# Antibody Fv design against a heavy-metal-associated domain-containing protein from uncultured Duncaniella sp.

Target sequence: MTFKVSGMACVHCRNRVADAVSKVCGVESADVDLGKATLTVSGDMDSDAVMEAVRVAGYEIEPVEPA

Starting Fv, numbered sequentially along its heavy (H:) and light (L:) chains: VH: QVQLVQSGAEVKKPGSSVKVSCKASGGTLSDSLVSWVRQAPGQGLEWMGWITPAFDSENYAQKFQGRVIITADESSNTAYMELNSLKSEDTAVYYCAKKDLNLGPGGRIDFHIELDIWGQGTMVTVSS VL: DIVLTQTPLSLPVSLGDQASISCRSSQSLLLTDGSSLLHWYLQKPGQSPKLLIYKGSNRFSGVPDRFSGSGSGTDFTLKISRVEAEDLGVYFCSQGSRNGPLTFGAGTKLELK

In silico complex, binder last:
């Protein structure tokens, strides 16, 4: 699953997002790309739970839709 | 080569506290998850908690919540575990161990816990 | 909490024997990449534990190829094809992720007959 995440300005933001999603049930790995403003999460998890965890951490998040 | 060197053995009275240090050499704790695991004499391994210094985040086993404090000092490359209100059943060898989180730019972070480097252990004896 | 049950608790062997140690998980440890969230450690007498096998079947760096891990989901086996003196000690299986507790099996003592 890939998401667009707004408000990530630095490494501390990346680490905060990574920490937040690591606590979601079923998340196995995460890739937070500051340059692309994206979060990619692997595992067997609820996408709404991922988005909620990131929003609670203080960032705007939306799913990336195929064209 | 990464090594974890722990502080020396301690003898404590019931009701006191102990603080065990775990210094890394040949690598940094900043990019690691550092876990504390204890082993009572003749018994198995018991997880106490971990710290992820780069995330400024720690997690404690339910059994130790409220009694254990795990910290890290990145400038000295040292993690600490403090256990309060000691009892005789806290007599054990206390290990620090770590996993590298691969926090490089654009890298994928795996959240599985395999502890690849272990300290030598610190014996803490609690007796009256 | 996920419970890991190891059998046997004690495994007497002669040097050169094949040894097999079982670990059963109370819940599936299968990951989406097809590997399993189960690790094996060896604690030699008087030493700290050392990682042998991670994610079910991957040998850690420097671990001899006589060690192999197999199994998936809930049932796991560690095999030693020819036991050597340096293989004696207690073997622990383990599982954990960052959002849950780290748990260990009770251990299997590999010892000489």

All structures here are computer models, and the binding outcomes drawn from them are predicted rather than measured.

## 1. H:Phe111

Histidine in place of H:Phe111 is strongly disfavored by the calculation. This CDR-H3 phenylalanine packs against the target's helix at Ser22 and the stretch from Val27 to Ala30, while its backbone pairs with Glu28 (unprefixed residues are the target's). The candidate yields no reliable complex, suggesting that a smaller, more polar ring fills this site poorly.

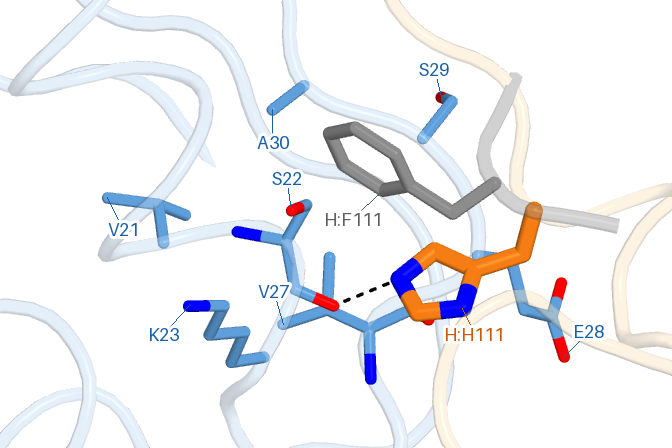
Histidine in place of H:Phe111 near Ser22 and Val27 to Ala30, with the old side chain gray, the new one orange and target residues blue. The close-ups each come from a single predicted structure, whose polar contacts are dashed; some don't hold up in repeat predictions, and the text doesn't count them.

## 2. H:Asp110

Asparagine in place of H:Asp110 leaves the prediction essentially unchanged. Both residues only graze Glu28 and Ser29, so the charge appears to matter little. The starting Fv remains the working design.

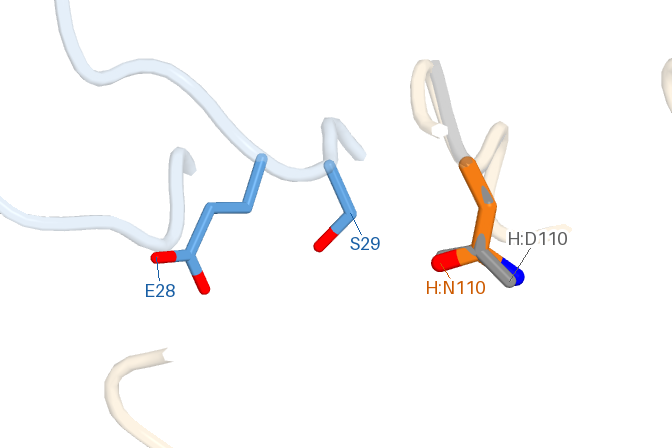
Asparagine in place of H:Asp110, with Glu28 and Ser29.

## 3. H:Ile109, H:Asp110 and L:Arg98

Aspartate in place of H:Ile109, serine in place of H:Asp110 and glutamine in place of L:Arg98 are together strongly disfavored. The isoleucine packs on Arg14 and pairs backbones with Ala30, while the CDR-L3 arginine forms a salt bridge with Asp19 and a hydrogen bond to Ser22. The candidate cannot be placed with confidence, and no single mutation can be blamed.

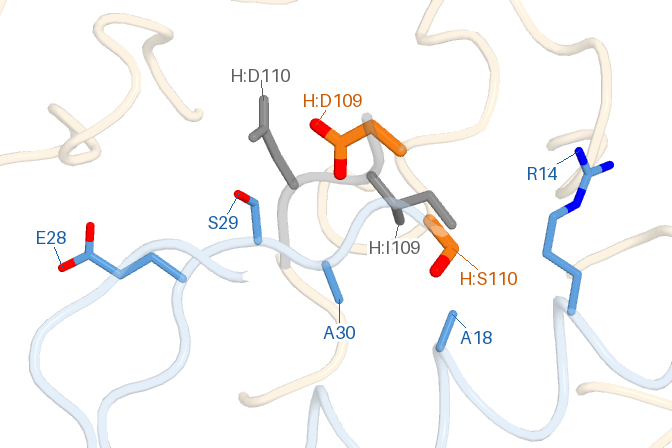
Aspartate in place of H:Ile109 and serine in place of H:Asp110, with Arg14 and Glu28 to Ala30.

## 4. H:Phe55 and H:Gly107

The calculation disfavors tyrosine in place of H:Phe55 combined with alanine in place of H:Gly107. The CDR-H2 phenylalanine rests on the helix at Asn15 and Asp19, and the glycine's backbone hydrogen-bonds to Arg14. Both mutations add bulk, but without a dependable model their effects are unclear.

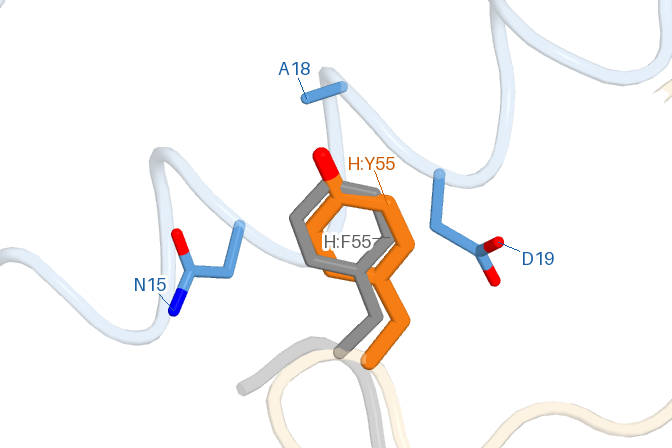
Tyrosine in place of H:Phe55, with Asn15, Ala18 and Asp19.

## 5. H:Phe55, H:Gly107 and H:Phe111

A candidate with tyrosine in place of H:Phe55, glutamate in place of H:Gly107 and asparagine in place of H:Phe111 is disfavored. Its binding geometry is uncertain. Small, polar asparagine probably cannot reproduce the phenyl ring's packing, though the other mutations may contribute.

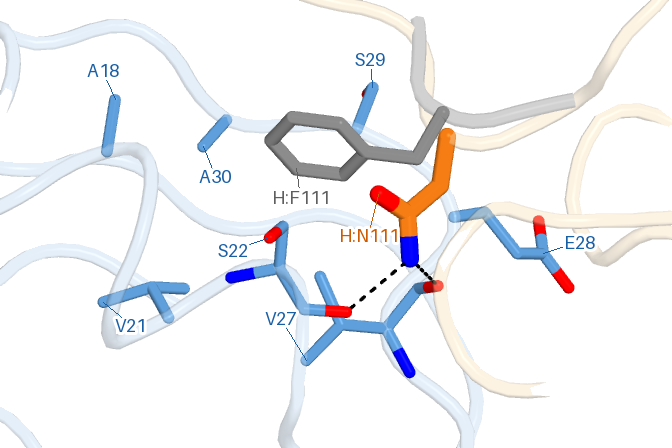
Asparagine in place of H:Phe111, with Ser22 and Val27 to Ala30.

## 6. H:His112 and L:Leu37

Asparagine in place of H:His112, with arginine in place of L:Leu37, is favored by the calculation. The CDR-H3 position only brushes Glu28 before and after, and neither CDR-L1 residue keeps contact with the target. H:Ser57 even loses its hydrogen bond to Asp19, so the contacts do not explain the gain. This candidate becomes the working design.

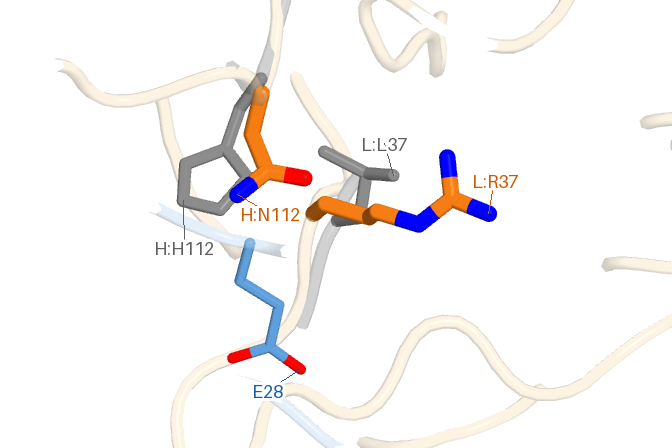
Asparagine in place of H:His112 and arginine in place of L:Leu37, with Glu28.

## 7. H:Gly104, H:Gly106 and H:Phe111

With serine in place of H:Gly104, asparagine in place of H:Gly106 and leucine in place of H:Phe111, the candidate is heavily disfavored. H:Ser104 lacks the glycine's backbone hydrogen bond to Arg14, and H:Asn106 loses a faint contact with Asp31. Leucine keeps the pairing with Glu28 and most of the packing but misses Ala30. Altered loop shape and reduced packing could both matter.

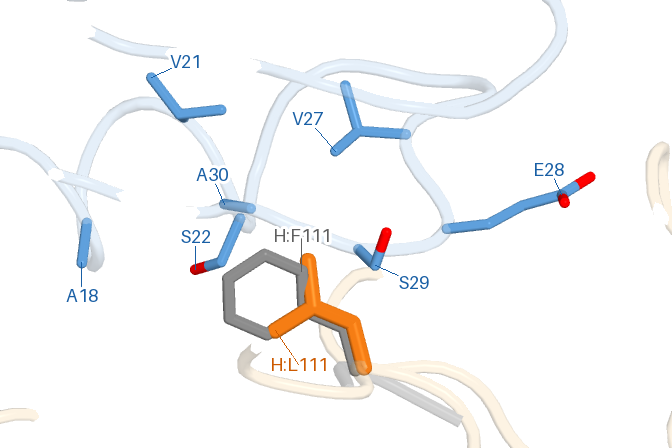
Leucine in place of H:Phe111, with Ser22 and Val27 to Ala30.

## 8. H:Phe55 and H:Arg108

Tyrosine in place of H:Phe55 plus phenylalanine in place of H:Arg108 is strongly disfavored. Tyrosine retains the packing on Asn15, Ala18 and Asp19. H:Phe108 still lies against Ser29 but cannot make the arginine's hydrogen bonds to Ser29 and Ser42, and L:Thr32 stops packing on Asp44. Those lost bonds are a plausible cause, though the mutation is not tested alone.

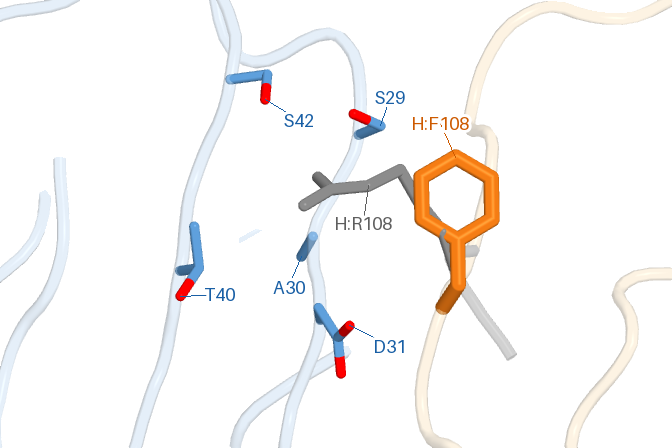
Phenylalanine in place of H:Arg108, with Ser29, Asp31 and Ser42.

## 9. H:Arg108, H:Asp110 and H:Phe111

The calculation strongly disfavors lysine in place of H:Arg108, serine in place of H:Asp110 and histidine in place of H:Phe111. No convincing complex emerges. Histidine is already very costly alone, so this says little about whether lysine can replace arginine along the target's strand.

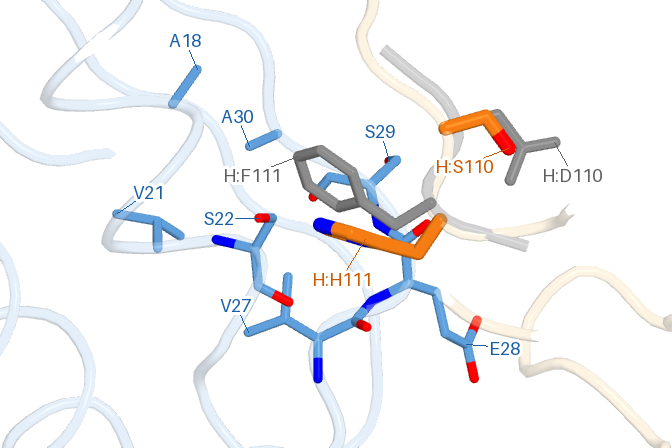
Histidine in place of H:Phe111 and serine in place of H:Asp110, with Ser22 and Val27 to Ala30.

## 10. L:Leu31

Threonine in place of L:Leu31 is neither favored nor disfavored. Both side chains pack on Glu28, so this CDR-L1 contact seems not to need leucine's larger hydrophobic surface. The working design keeps leucine.

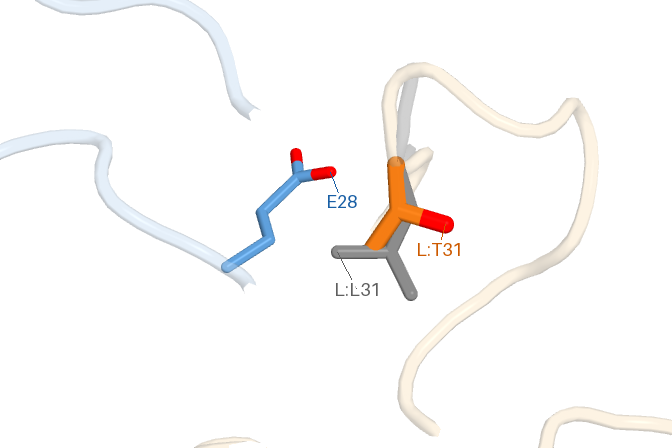
Threonine in place of L:Leu31, with Glu28.

## 11. L:Arg98

The calculation favors phenylalanine in place of L:Arg98. Packing on Ser22 persists, while the salt bridge with Asp19 disappears. That charge pair is evidently dispensable in the model, and a rigid, neutral ring may sit better against the helix. The mutation joins the working design.

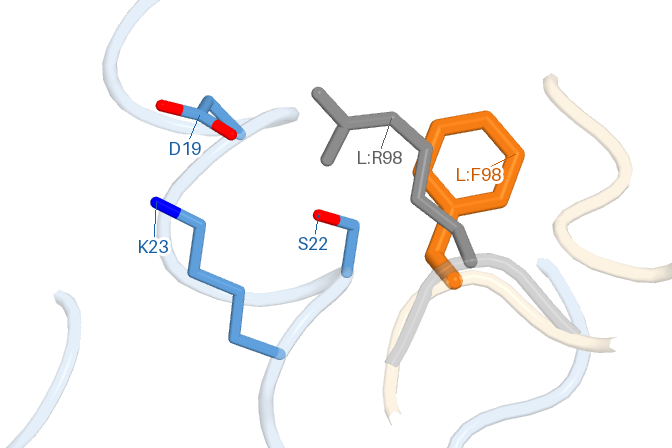
Phenylalanine in place of L:Arg98, with Asp19, Ser22 and Lys23.

## 12. L:Leu31, L:Asp33 and L:Gly100

Threonine in place of L:Leu31, glutamate in place of L:Asp33 and threonine in place of L:Gly100 are favored as a set. L:Thr31 still packs on Glu28, the longer L:Glu33 just reaches Glu28, Ser29 and Ser42, and L:Thr100, like the glycine, makes no lasting contact.

Hydrogen bonds appear elsewhere: H:Ser57 to Asp19, the H:Gly104 backbone to Arg14, and L:Asn99 to the Ser22 backbone. The benefit may therefore be indirect, through better seating of the loops. All three mutations are carried forward.

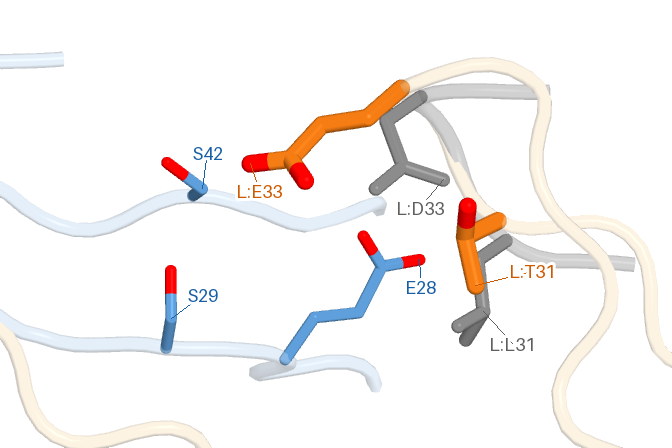
Threonine in place of L:Leu31 and glutamate in place of L:Asp33, with Glu28, Ser29 and Ser42.

## 13. H:Ala54 and L:Asn99

Glutamate in place of H:Ala54, paired with tryptophan in place of L:Asn99, is disfavored. Glutamate trades alanine's backbone hydrogen bond to Asn15 for one from its side chain. The asparagine hydrogen-bonds to the target backbone at Ser22, Val24 and Val27, whereas tryptophan keeps only the last while extending the packing to Cys25 and Gly26. The extra surface may not repay the lost bonds, although glutamate could share the blame.

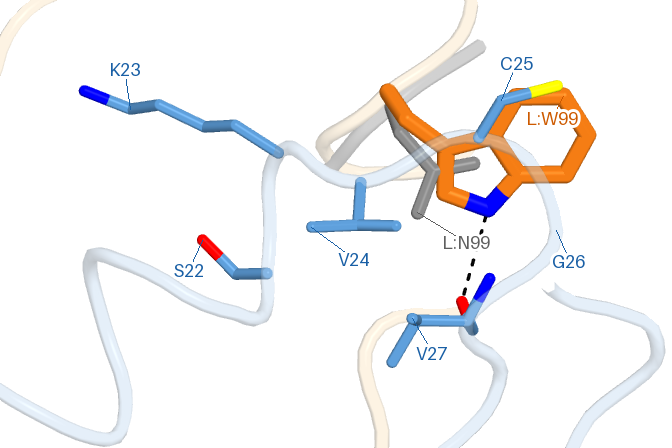
Tryptophan in place of L:Asn99, with Ser22 to Val27.

## 14. H:Phe55, H:Ile109 and L:Asn99

Tyrosine in place of H:Phe55, leucine in place of H:Ile109 and serine in place of L:Asn99 give a strongly disfavored candidate. These positions supply helix packing, backbone pairing with Ala30 and hydrogen bonds around the end of the helix, respectively. Serine may be too short for asparagine's role, but the model is too uncertain to tell.

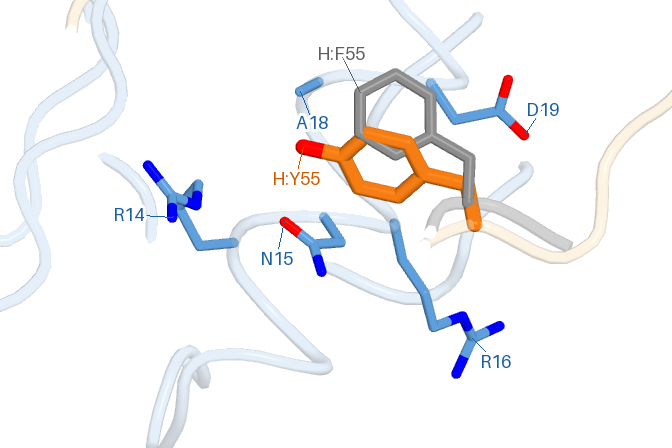
Tyrosine in place of H:Phe55, overlaid on the earlier design's pose, with Asn15, Ala18 and Asp19.

## 15. H:Ser57, H:Gly107 and H:Phe111

Glycine in place of H:Ser57, leucine in place of H:Gly107 and methionine in place of H:Phe111 are heavily disfavored by the calculation. Glycine forfeits hydrogen bonds to Asp19 and Lys23, and methionine misses the ring's contacts with Val21 and Ala30.

Where H:Gly107 made only glancing contact, leucine packs on Arg14 and Ala18 and pairs backbones with Val32. H:Pro105 gains a backbone bond to Arg14 as H:Leu103 loses one, while H:Phe55 leaves Ala18 and H:Arg108 stops packing on Ser29. This rearrangement apparently costs more than it adds.

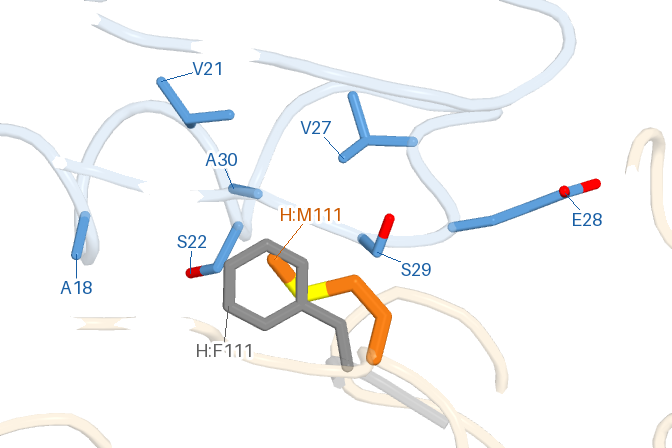
Methionine in place of H:Phe111, with Val21, Ser22 and Val27 to Ala30.

## What the target wants from a binder

Candidate 12 is the best overall, strongly favored over the start and with a confidently modeled interface. It carries H:Asn112, L:Thr31, L:Glu33, L:Arg37, L:Phe98 and L:Thr100.

Final sequence: VH: QVQLVQSGAEVKKPGSSVKVSCKASGGTLSDSLVSWVRQAPGQGLEWMGWITPAFDSENYAQKFQGRVIITADESSNTAYMELNSLKSEDTAVYYCAKKDLNLGPGGRIDFNIELDIWGQGTMVTVSS VL: DIVLTQTPLSLPVSLGDQASISCRSSQSLLTTEGSSRLHWYLQKPGQSPKLLIYKGSNRFSGVPDRFSGSGSGTDFTLKISRVEAEDLGVYFCSQGSFNTPLTFGAGTKLELK

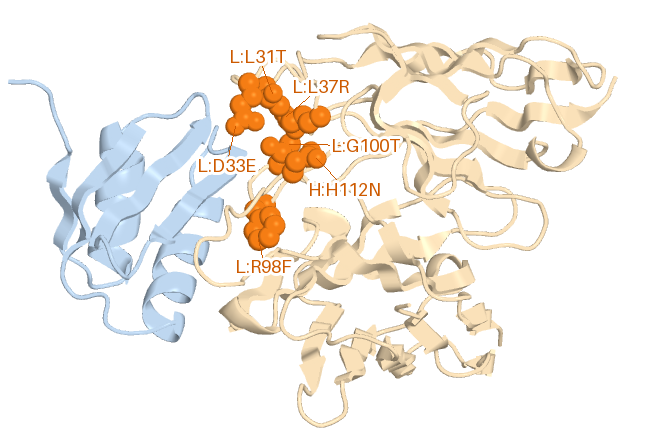
The final complex, with the target pale blue, the binder pale orange and side chains that differ from the start as orange spheres.

The predictions favor a CDR-H3 that pairs with the target's strand through the backbones of H:Ile109 and H:Phe111, with a large, nonpolar aromatic ring at H:111 between helix and strand. Arginine at H:108 and threonine at L:32 add hydrogen bonds to Ser29 and Glu28.

Along the helix, the favored design has phenylalanines at H:55 and L:98, serine at H:57 for Asp19 and Lys23, and the backbones of H:Leu103 and H:Gly104 bonding to Arg14. Asparagine at L:99 engages the target's backbone where the helix ends. H:110 and L:31 tolerate the substitutions tested singly, and the salt bridge to Asp19 is unnecessary.

The clearest thing to avoid is replacing H:Phe111. Candidates that enlarge the CDR-H3 glycines, put tyrosine at H:55, or replace H:Arg108, H:Ile109 or L:Asn99 are also disfavored, though those mutations are only tested in combination.